# Fitting a helical minibinder to RNA polymerase subunit omega

The starting design was an 88-residue minibinder that laid its first two helices against the omega subunit of DNA-directed RNA polymerase from an unclassified Candidatus Omnitrophota bacterium. All structures and binding outcomes here were computed, not measured.

Target sequence: MREIFREELLNKTDFSIYKLVILATKRALEIAEGAPKLIAAPLDAKPISIAMNEIAEGRVKYKKAKEK

Starting design: SLENALEDVLLFWKNRDEAVPLFRAALAIAETYDEFDELEMFLDAMISMASRLRGSKYASSRIDEAYDLLKKLRKEHDEARRRKEAAQ

Structure prediction before any mutation:
Amino acid sequence: MREIFREELLNKTDFSIYKLVILATKRALEIAEGAPKLIAAPLDAKPISIAMNEIAEGRVKYKKAKEK
Amino acid sequence: SLENALEDVLLFWKNRDEAVPLFRAALAIAETYDEFDELEMFLDAMISMASRLRGSKYASSRIDEAYDLLKKLRKEHDEARRRKEAAQ
Repeated sequence: MREIFREELLNKTDFSIYKLVILATKRALEIAEGAPKLIAAPLDAKPISIAMNEIAEGRVKYKKAKEK
Repeated sequence: SLENALEDVLLFWKNRDEAVPLFRAALAIAETYDEFDELEMFLDAMISMASRLRGSKYASSRIDEAYDLLKKLRKEHDEARRRKEAAQ
């Protein structure tokens, strides 16, 4: 996993910190419950960090119509 | 921009009935995994936006209430961090 810059994360959520927090939190919960990771991560990587890296790599997105 | 901050903070306020429980679940994860720095960054960014709005033409009771709610969540975060540190 790599260092993530704030602007990089915000690009994935229309520059909305609120949407970023919601997306990252929901994904971190899934990972903590055992969901497969969408990136290569060290064994000691933690759910919130993994979620943020997945978002930065463009692997996690809102597909639901109500998101708009 | 200040307008983007307004949109973000009002969206948080509008959806607080769903957002606050979700954020508290994130606190539980952060405590379990000792992963507080990322969550702190999120809280600080939201609080900073609300703070700037309170000092602007967009100041309102809603912005004050959103700010207070975010500060409450930050206090809960800090308490969970201290609790984790004491247990180690």

At one end of the interface, binder D8 hydrogen-bonded to target S16 and the backbone of I17, while binder L11 and F12 leaned on target Y18. In the middle, both binder helices covered a largely nonpolar stretch including target V21, I22, L29 and M52. At the other end, E35 in the binder's connecting loop hydrogen-bonded to target I48 and S49.

Each trial made one or two swaps in the best design so far, called the working design.

## The nonpolar middle

For E38F+S48G, predicted binding was far lower than for the starting design. Binder E38 had rested against target I48 and M52, while binder S48 had no steady contact. The variant could not be placed reliably, so contacts offer no explanation, though glycine may have destabilized helix 2.

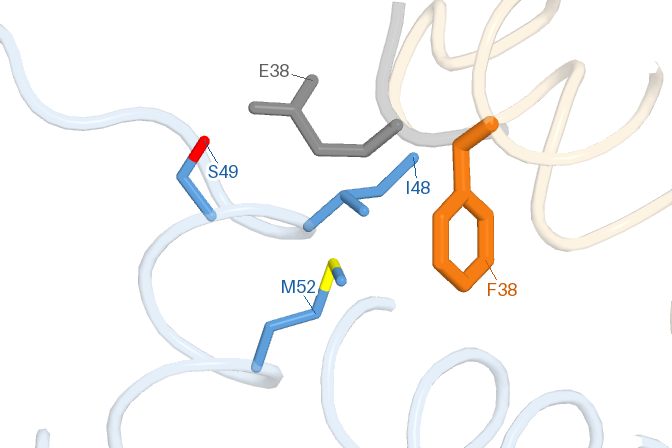
E38F overlaid on the earlier pose near target I48, S49 and M52, with the old side chain gray, the new one orange and target residues blue. Here and below, any dashes link polar atoms that lie close in one sampled model; the text counts only contacts that most of the models share.

The next trial tested E38F+R62E. The verdict was a predicted gain, and this became the working design. Binder F38 kept target I48 and M52 and also reached L20, V21 and A24, while binder position 62 had no steady contact before or after. An aromatic ring probably suits this greasy patch better than a carboxylate, although neither swap was tested alone.

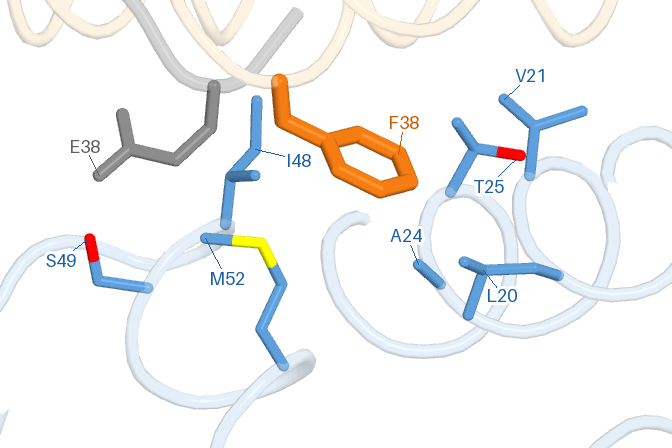
E38F among target L20, V21, A24, I48 and M52.

As I read the prediction, N15F+I29F was a large loss for binding. Binder N15 had only grazed target Y18, whereas I29 had nestled among target L29, A32, P47 and I48. No trustworthy pose emerged. A ring may have been too bulky at position 29, but either swap could be responsible.

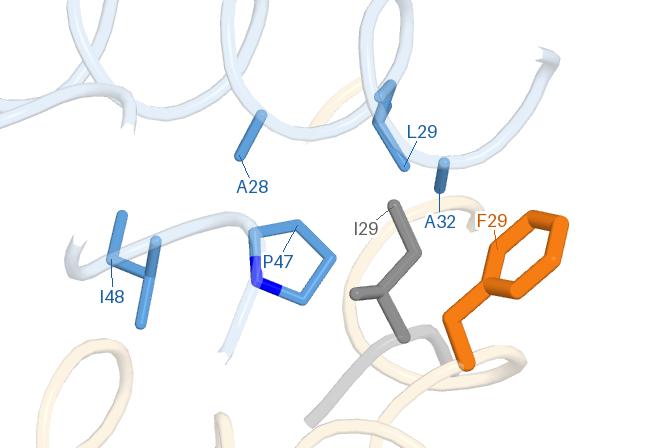
I29F beside target L29, A32, P47 and I48.

## The connecting loop and helix 1

With A26Q+E35L on the binder, computed affinity fell far below the working design's. Binder Q26 still touched target T25. E35, however, had hydrogen-bonded to target S49 and the backbone of I48 and S49, and L35 merely touched I48. Leucine's side chain cannot make those bonds, a likely source of the loss.

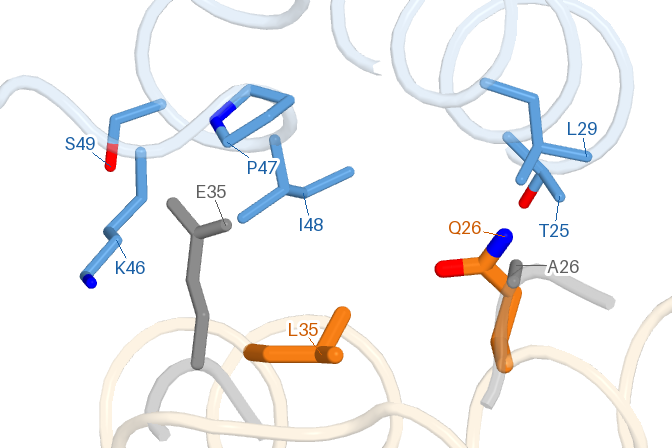
A26Q+E35L with target T25, K46, I48 and S49.

Modelled affinity after L11Y stood far below that of the working design. Both side chains lay against target Y18, and binder I29 traded target A32 for A28. Such small changes do not explain the drop, but this lone swap showed that position 11 was sensitive.

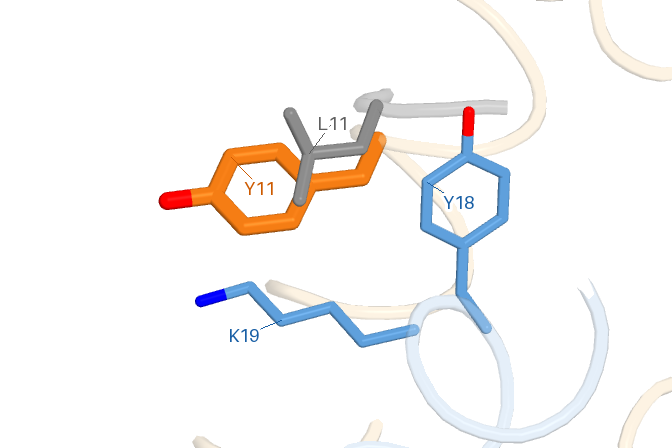
L11Y next to target Y18 and K19.

For E35V+F42W, expected binding was lower. Binder W42 met target I17 and V21, just as F42 had. V35 retained contact with target I48 but gave up the glutamate's hydrogen bonds, again suggesting that a nonpolar side chain was a poor substitute there.

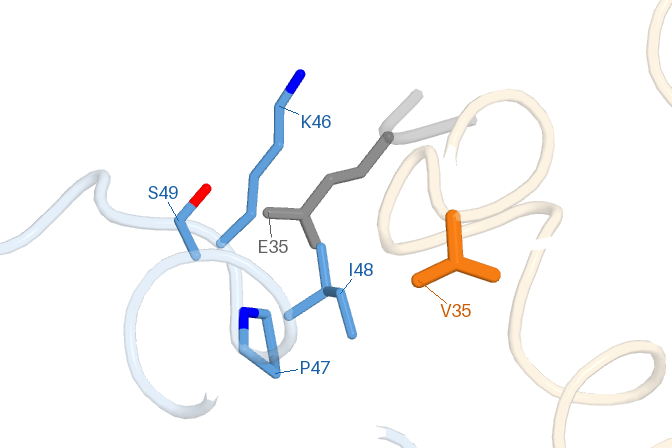
E35V beside target K46, P47, I48 and S49.

Next came D8E. The verdict was a predicted gain, and the swap was carried forward. Binder E8 kept the hydrogen bonds to target S16 and the I17 backbone, and replaced packing against Y18 with a bond to its backbone. Backbone NH groups are exposed at the start of a helix, and glutamate's extra carbon plausibly let the carboxylate cap this target helix more fully.

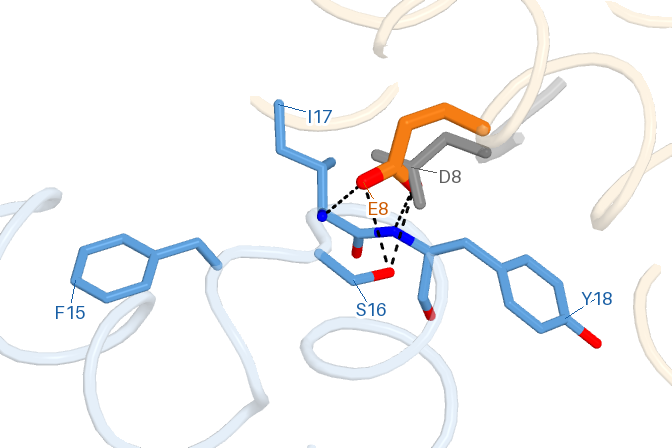
D8E with target S16, I17 and Y18.

The way I see it, A30F was a loss for predicted binding. Binder A30 had hardly reached target I48, while F30 pressed against both I48 and A28. Meanwhile, binder A25, A26 and I29 lost their respective contacts with target L29, T25 and A32. The ring may have wedged this part of helix 1 away.

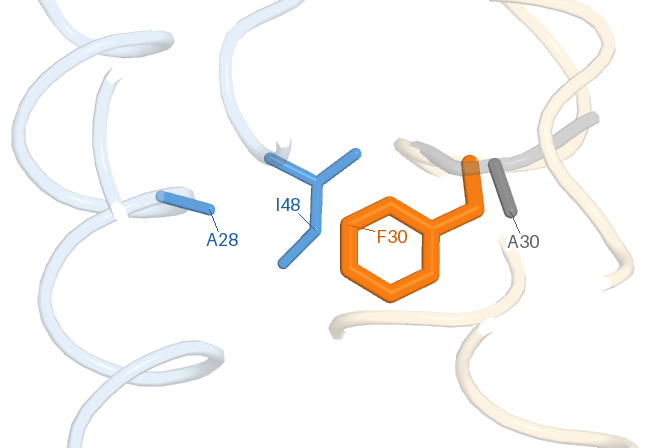
A30F near target A28 and I48.

## Around target Y18

The N15F+L39E variant had sharply reduced computed affinity relative to the working design. Binder position 15 still only brushed target Y18, and position 39 lost its marginal contact with target T25. The pose shifted, costing binder E35 its bond to the target I48 backbone and binder F38 its contact with target L20. A new charge near the nonpolar middle may have unsettled the fit.

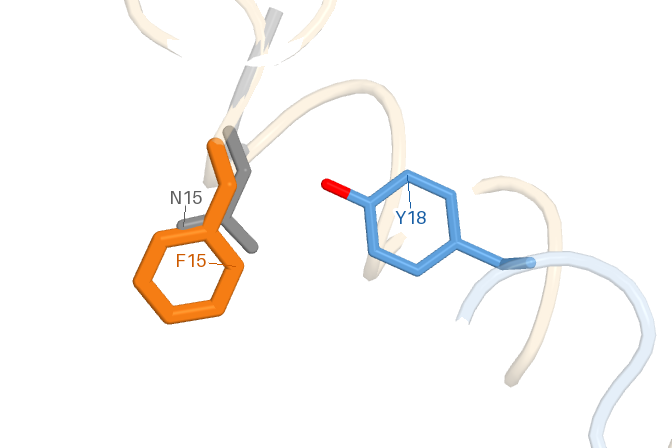
N15F beside target Y18.

Predicted affinity after L11V+N15F was far below the working design's. Binder V11 still met target Y18, and F15 remained on its fringe, so the contacts leave the loss unexplained. Valine's weaker preference for helices is one possibility.

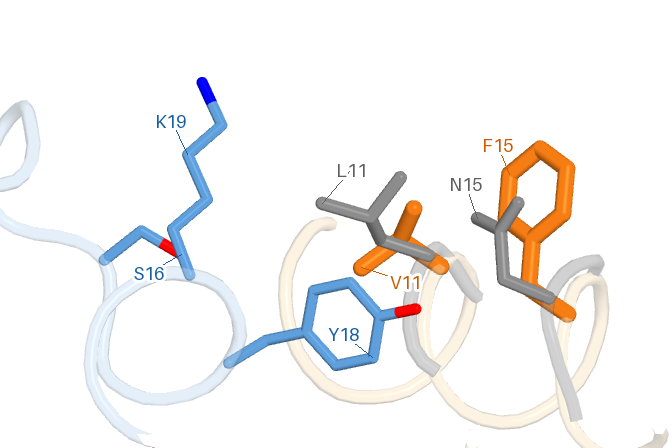
L11V+N15F near target S16, Y18 and K19.

For E8R+A30L, modelled binding was much lower. Binder E8 had capped the target helix at I17 and Y18, and A30 had skimmed target I48. The variant had no dependable pose. Arginine's side chain cannot accept those capping bonds, and leucine may have crowded position 30, so both swaps are suspects.

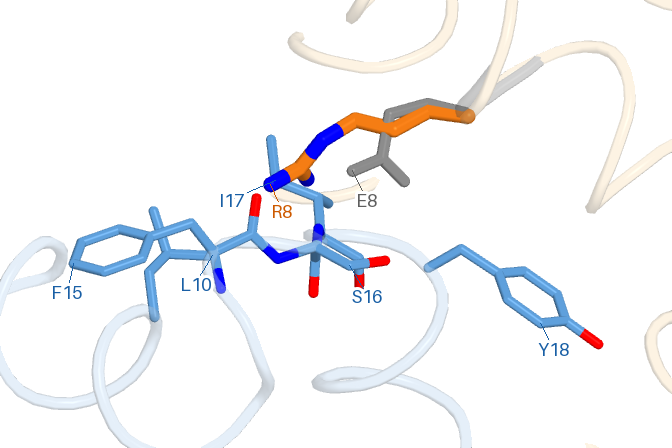
E8R overlaid on the earlier pose near target S16, I17 and Y18.

## The helix caps and the surface between them

Then came E35S+F42Y, and the verdict was a large predicted loss. Binder Y42 preserved the contact with target V21, but S35 scarcely reached target K46 and I48 and made none of the glutamate's hydrogen bonds. The pose moved, and binder I29 left target A32, P47 and I48. Serine was probably too short to secure the loop at the start of this target helix.

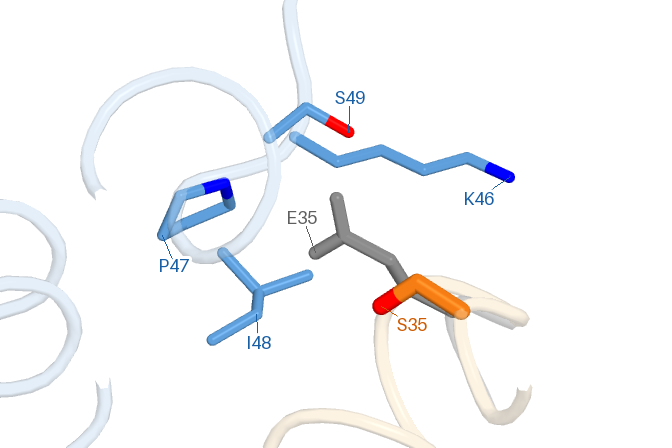
E35S with target K46, P47, I48 and S49.

By my reading, A26G+A59S was a gain for predicted binding, and both swaps joined the working design. Binder A26 had sat against target T25, whereas G26 only grazed T25 and I48. Position 59, in a binder loop, had no steady target contact either way. The contacts do not explain the gain, though removing a methyl group might have eased a tight fit.

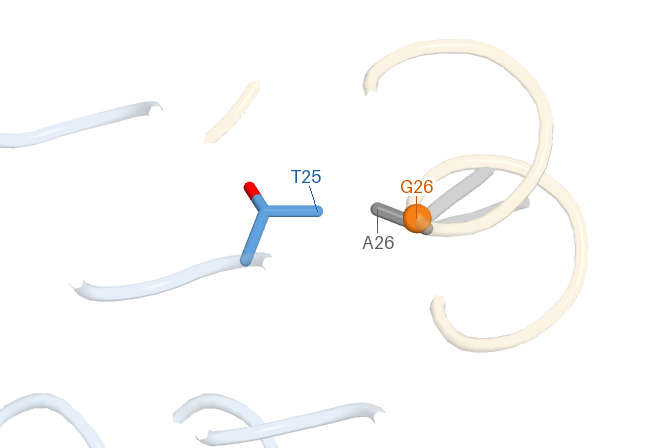
A26G opposite target T25.

With E8D+F38E on the binder, expected affinity dropped steeply from the working design's. Both swaps restored starting residues. Binder D8 lost the bond to the target Y18 backbone, and E38 no longer reached target L20, V21 or A24. This mirrored the earlier gains without separating the two contributions.

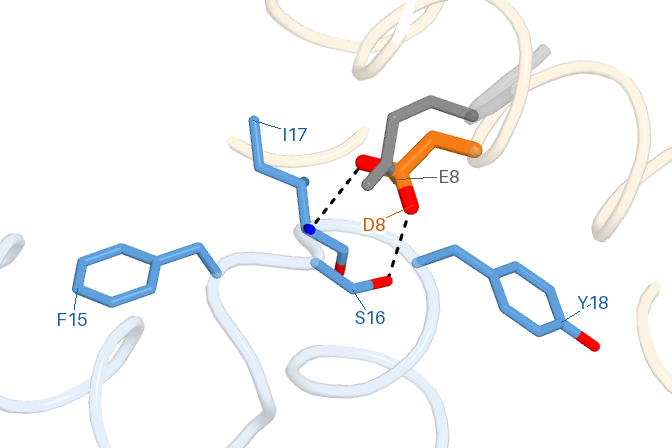
E8D beside target S16, I17 and Y18.

Computed affinity after I29K stood below that of the working design. Binder K29 kept target L29 and picked up A32, but let go of P47 and I48. Binder Y33 also lost its hold on target K46 and P47. A new salt bridge from binder E31 to target K46 apparently could not make up for the lost packing.

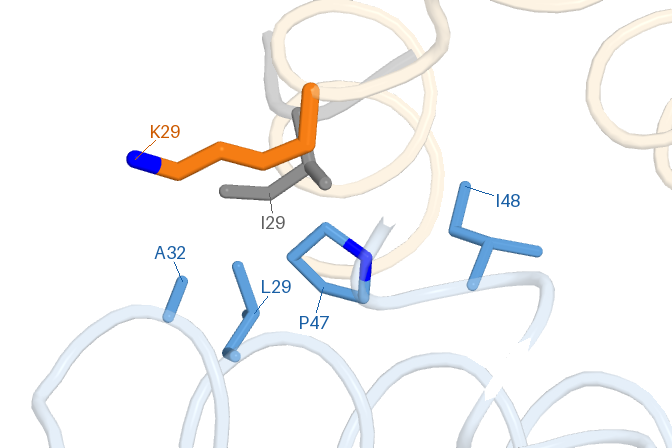
I29K among target L29, A32, P47 and I48.

For L22F+E35D, predicted binding was far lower. Binder L22 had fitted against target I22, T25 and K26, while E35 had bonded to target I48 and S49. With no reliable pose for the variant, an oversized ring and an acid with too little reach both remain guesses.

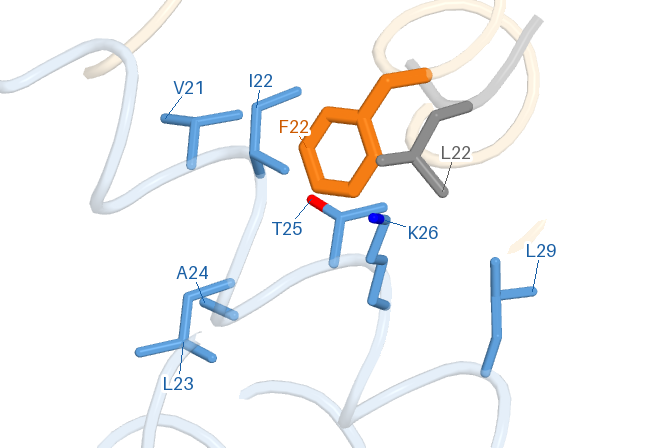
L22F overlaid on the earlier pose near target I22, T25 and K26.

On E8S+L11G, the verdict was a large loss in modelled binding. Binder S8 made none of the capping bonds, and G11 hardly touched target Y18. Binder N15 now lay against Y18, but that seemed a poor exchange for two neighboring points of attachment.

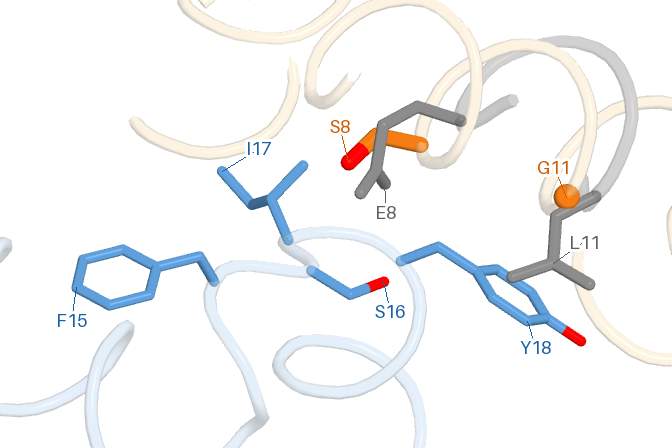
E8S+L11G with target F15, S16, I17 and Y18.

As I see it, E8S+A25Y was a heavy loss for expected binding. The swaps removed the carboxylate that had bonded to target S16, I17 and Y18, and put a large ring where alanine had met target L29. Either could have hurt, and the variant's placement was too uncertain to say more.

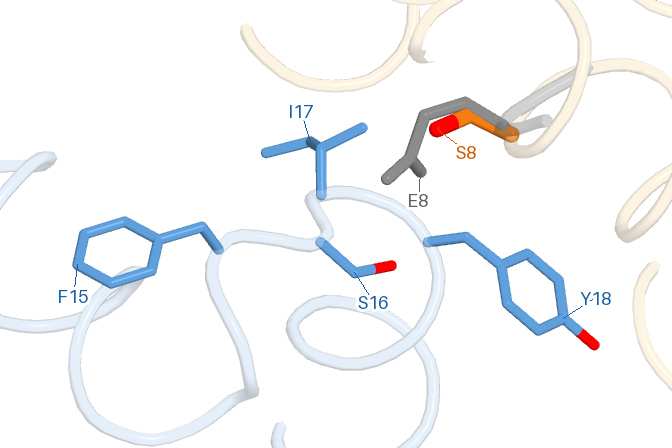
E8S overlaid on the earlier pose beside target S16, I17 and Y18.

## The whole interface

The best design carried D8E+A26G+E38F+A59S+R62E. Its predicted binding was far better than the starting design's, and its interface was modelled with confidence.

Final sequence: SLENALEEVLLFWKNRDEAVPLFRAGLAIAETYDEFDFLEMFLDAMISMASRLRGSKYSSSEIDEAYDLLKKLRKEHDEARRRKEAAQ

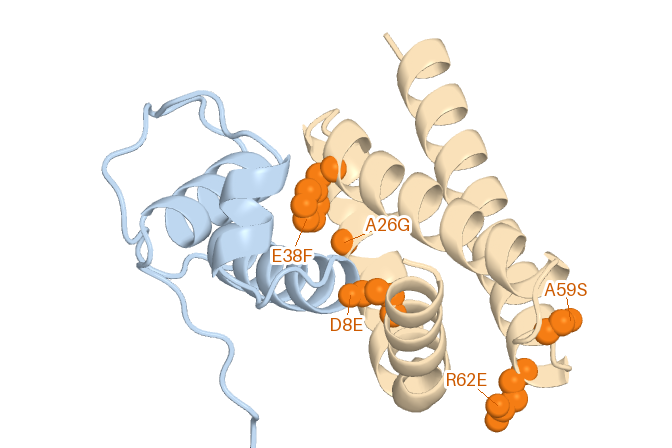
The final complex, with the target pale blue, the binder pale orange and side chains that differ from the start as orange spheres.

The predictions favor a binder with a glutamate at the start of each of two target helices: E8 at target S16, I17 and Y18, and E35 at target I48 and S49. Glutamate beat aspartate directly at position 8. Every replacement at position 35 fared worse, though each came with a second swap.

Between these caps, the predictions favor well-fitted nonpolar side chains. Binder F38 covered the patch around target V21 and M52, L11 met target Y18, L22 lay on target I22, T25 and K26, and I29 bridged target L29, P47 and I48. Small residues appeared to suit binder positions 26 and 30.

The clearest things to avoid in the binder, each predicted to weaken binding on its own, are tyrosine at 11, lysine at 29 and phenylalanine at 30. Paired swaps also argue against shortening or removing either capping glutamate, or adding aromatic bulk at positions 15, 22, 25, 29 and 42.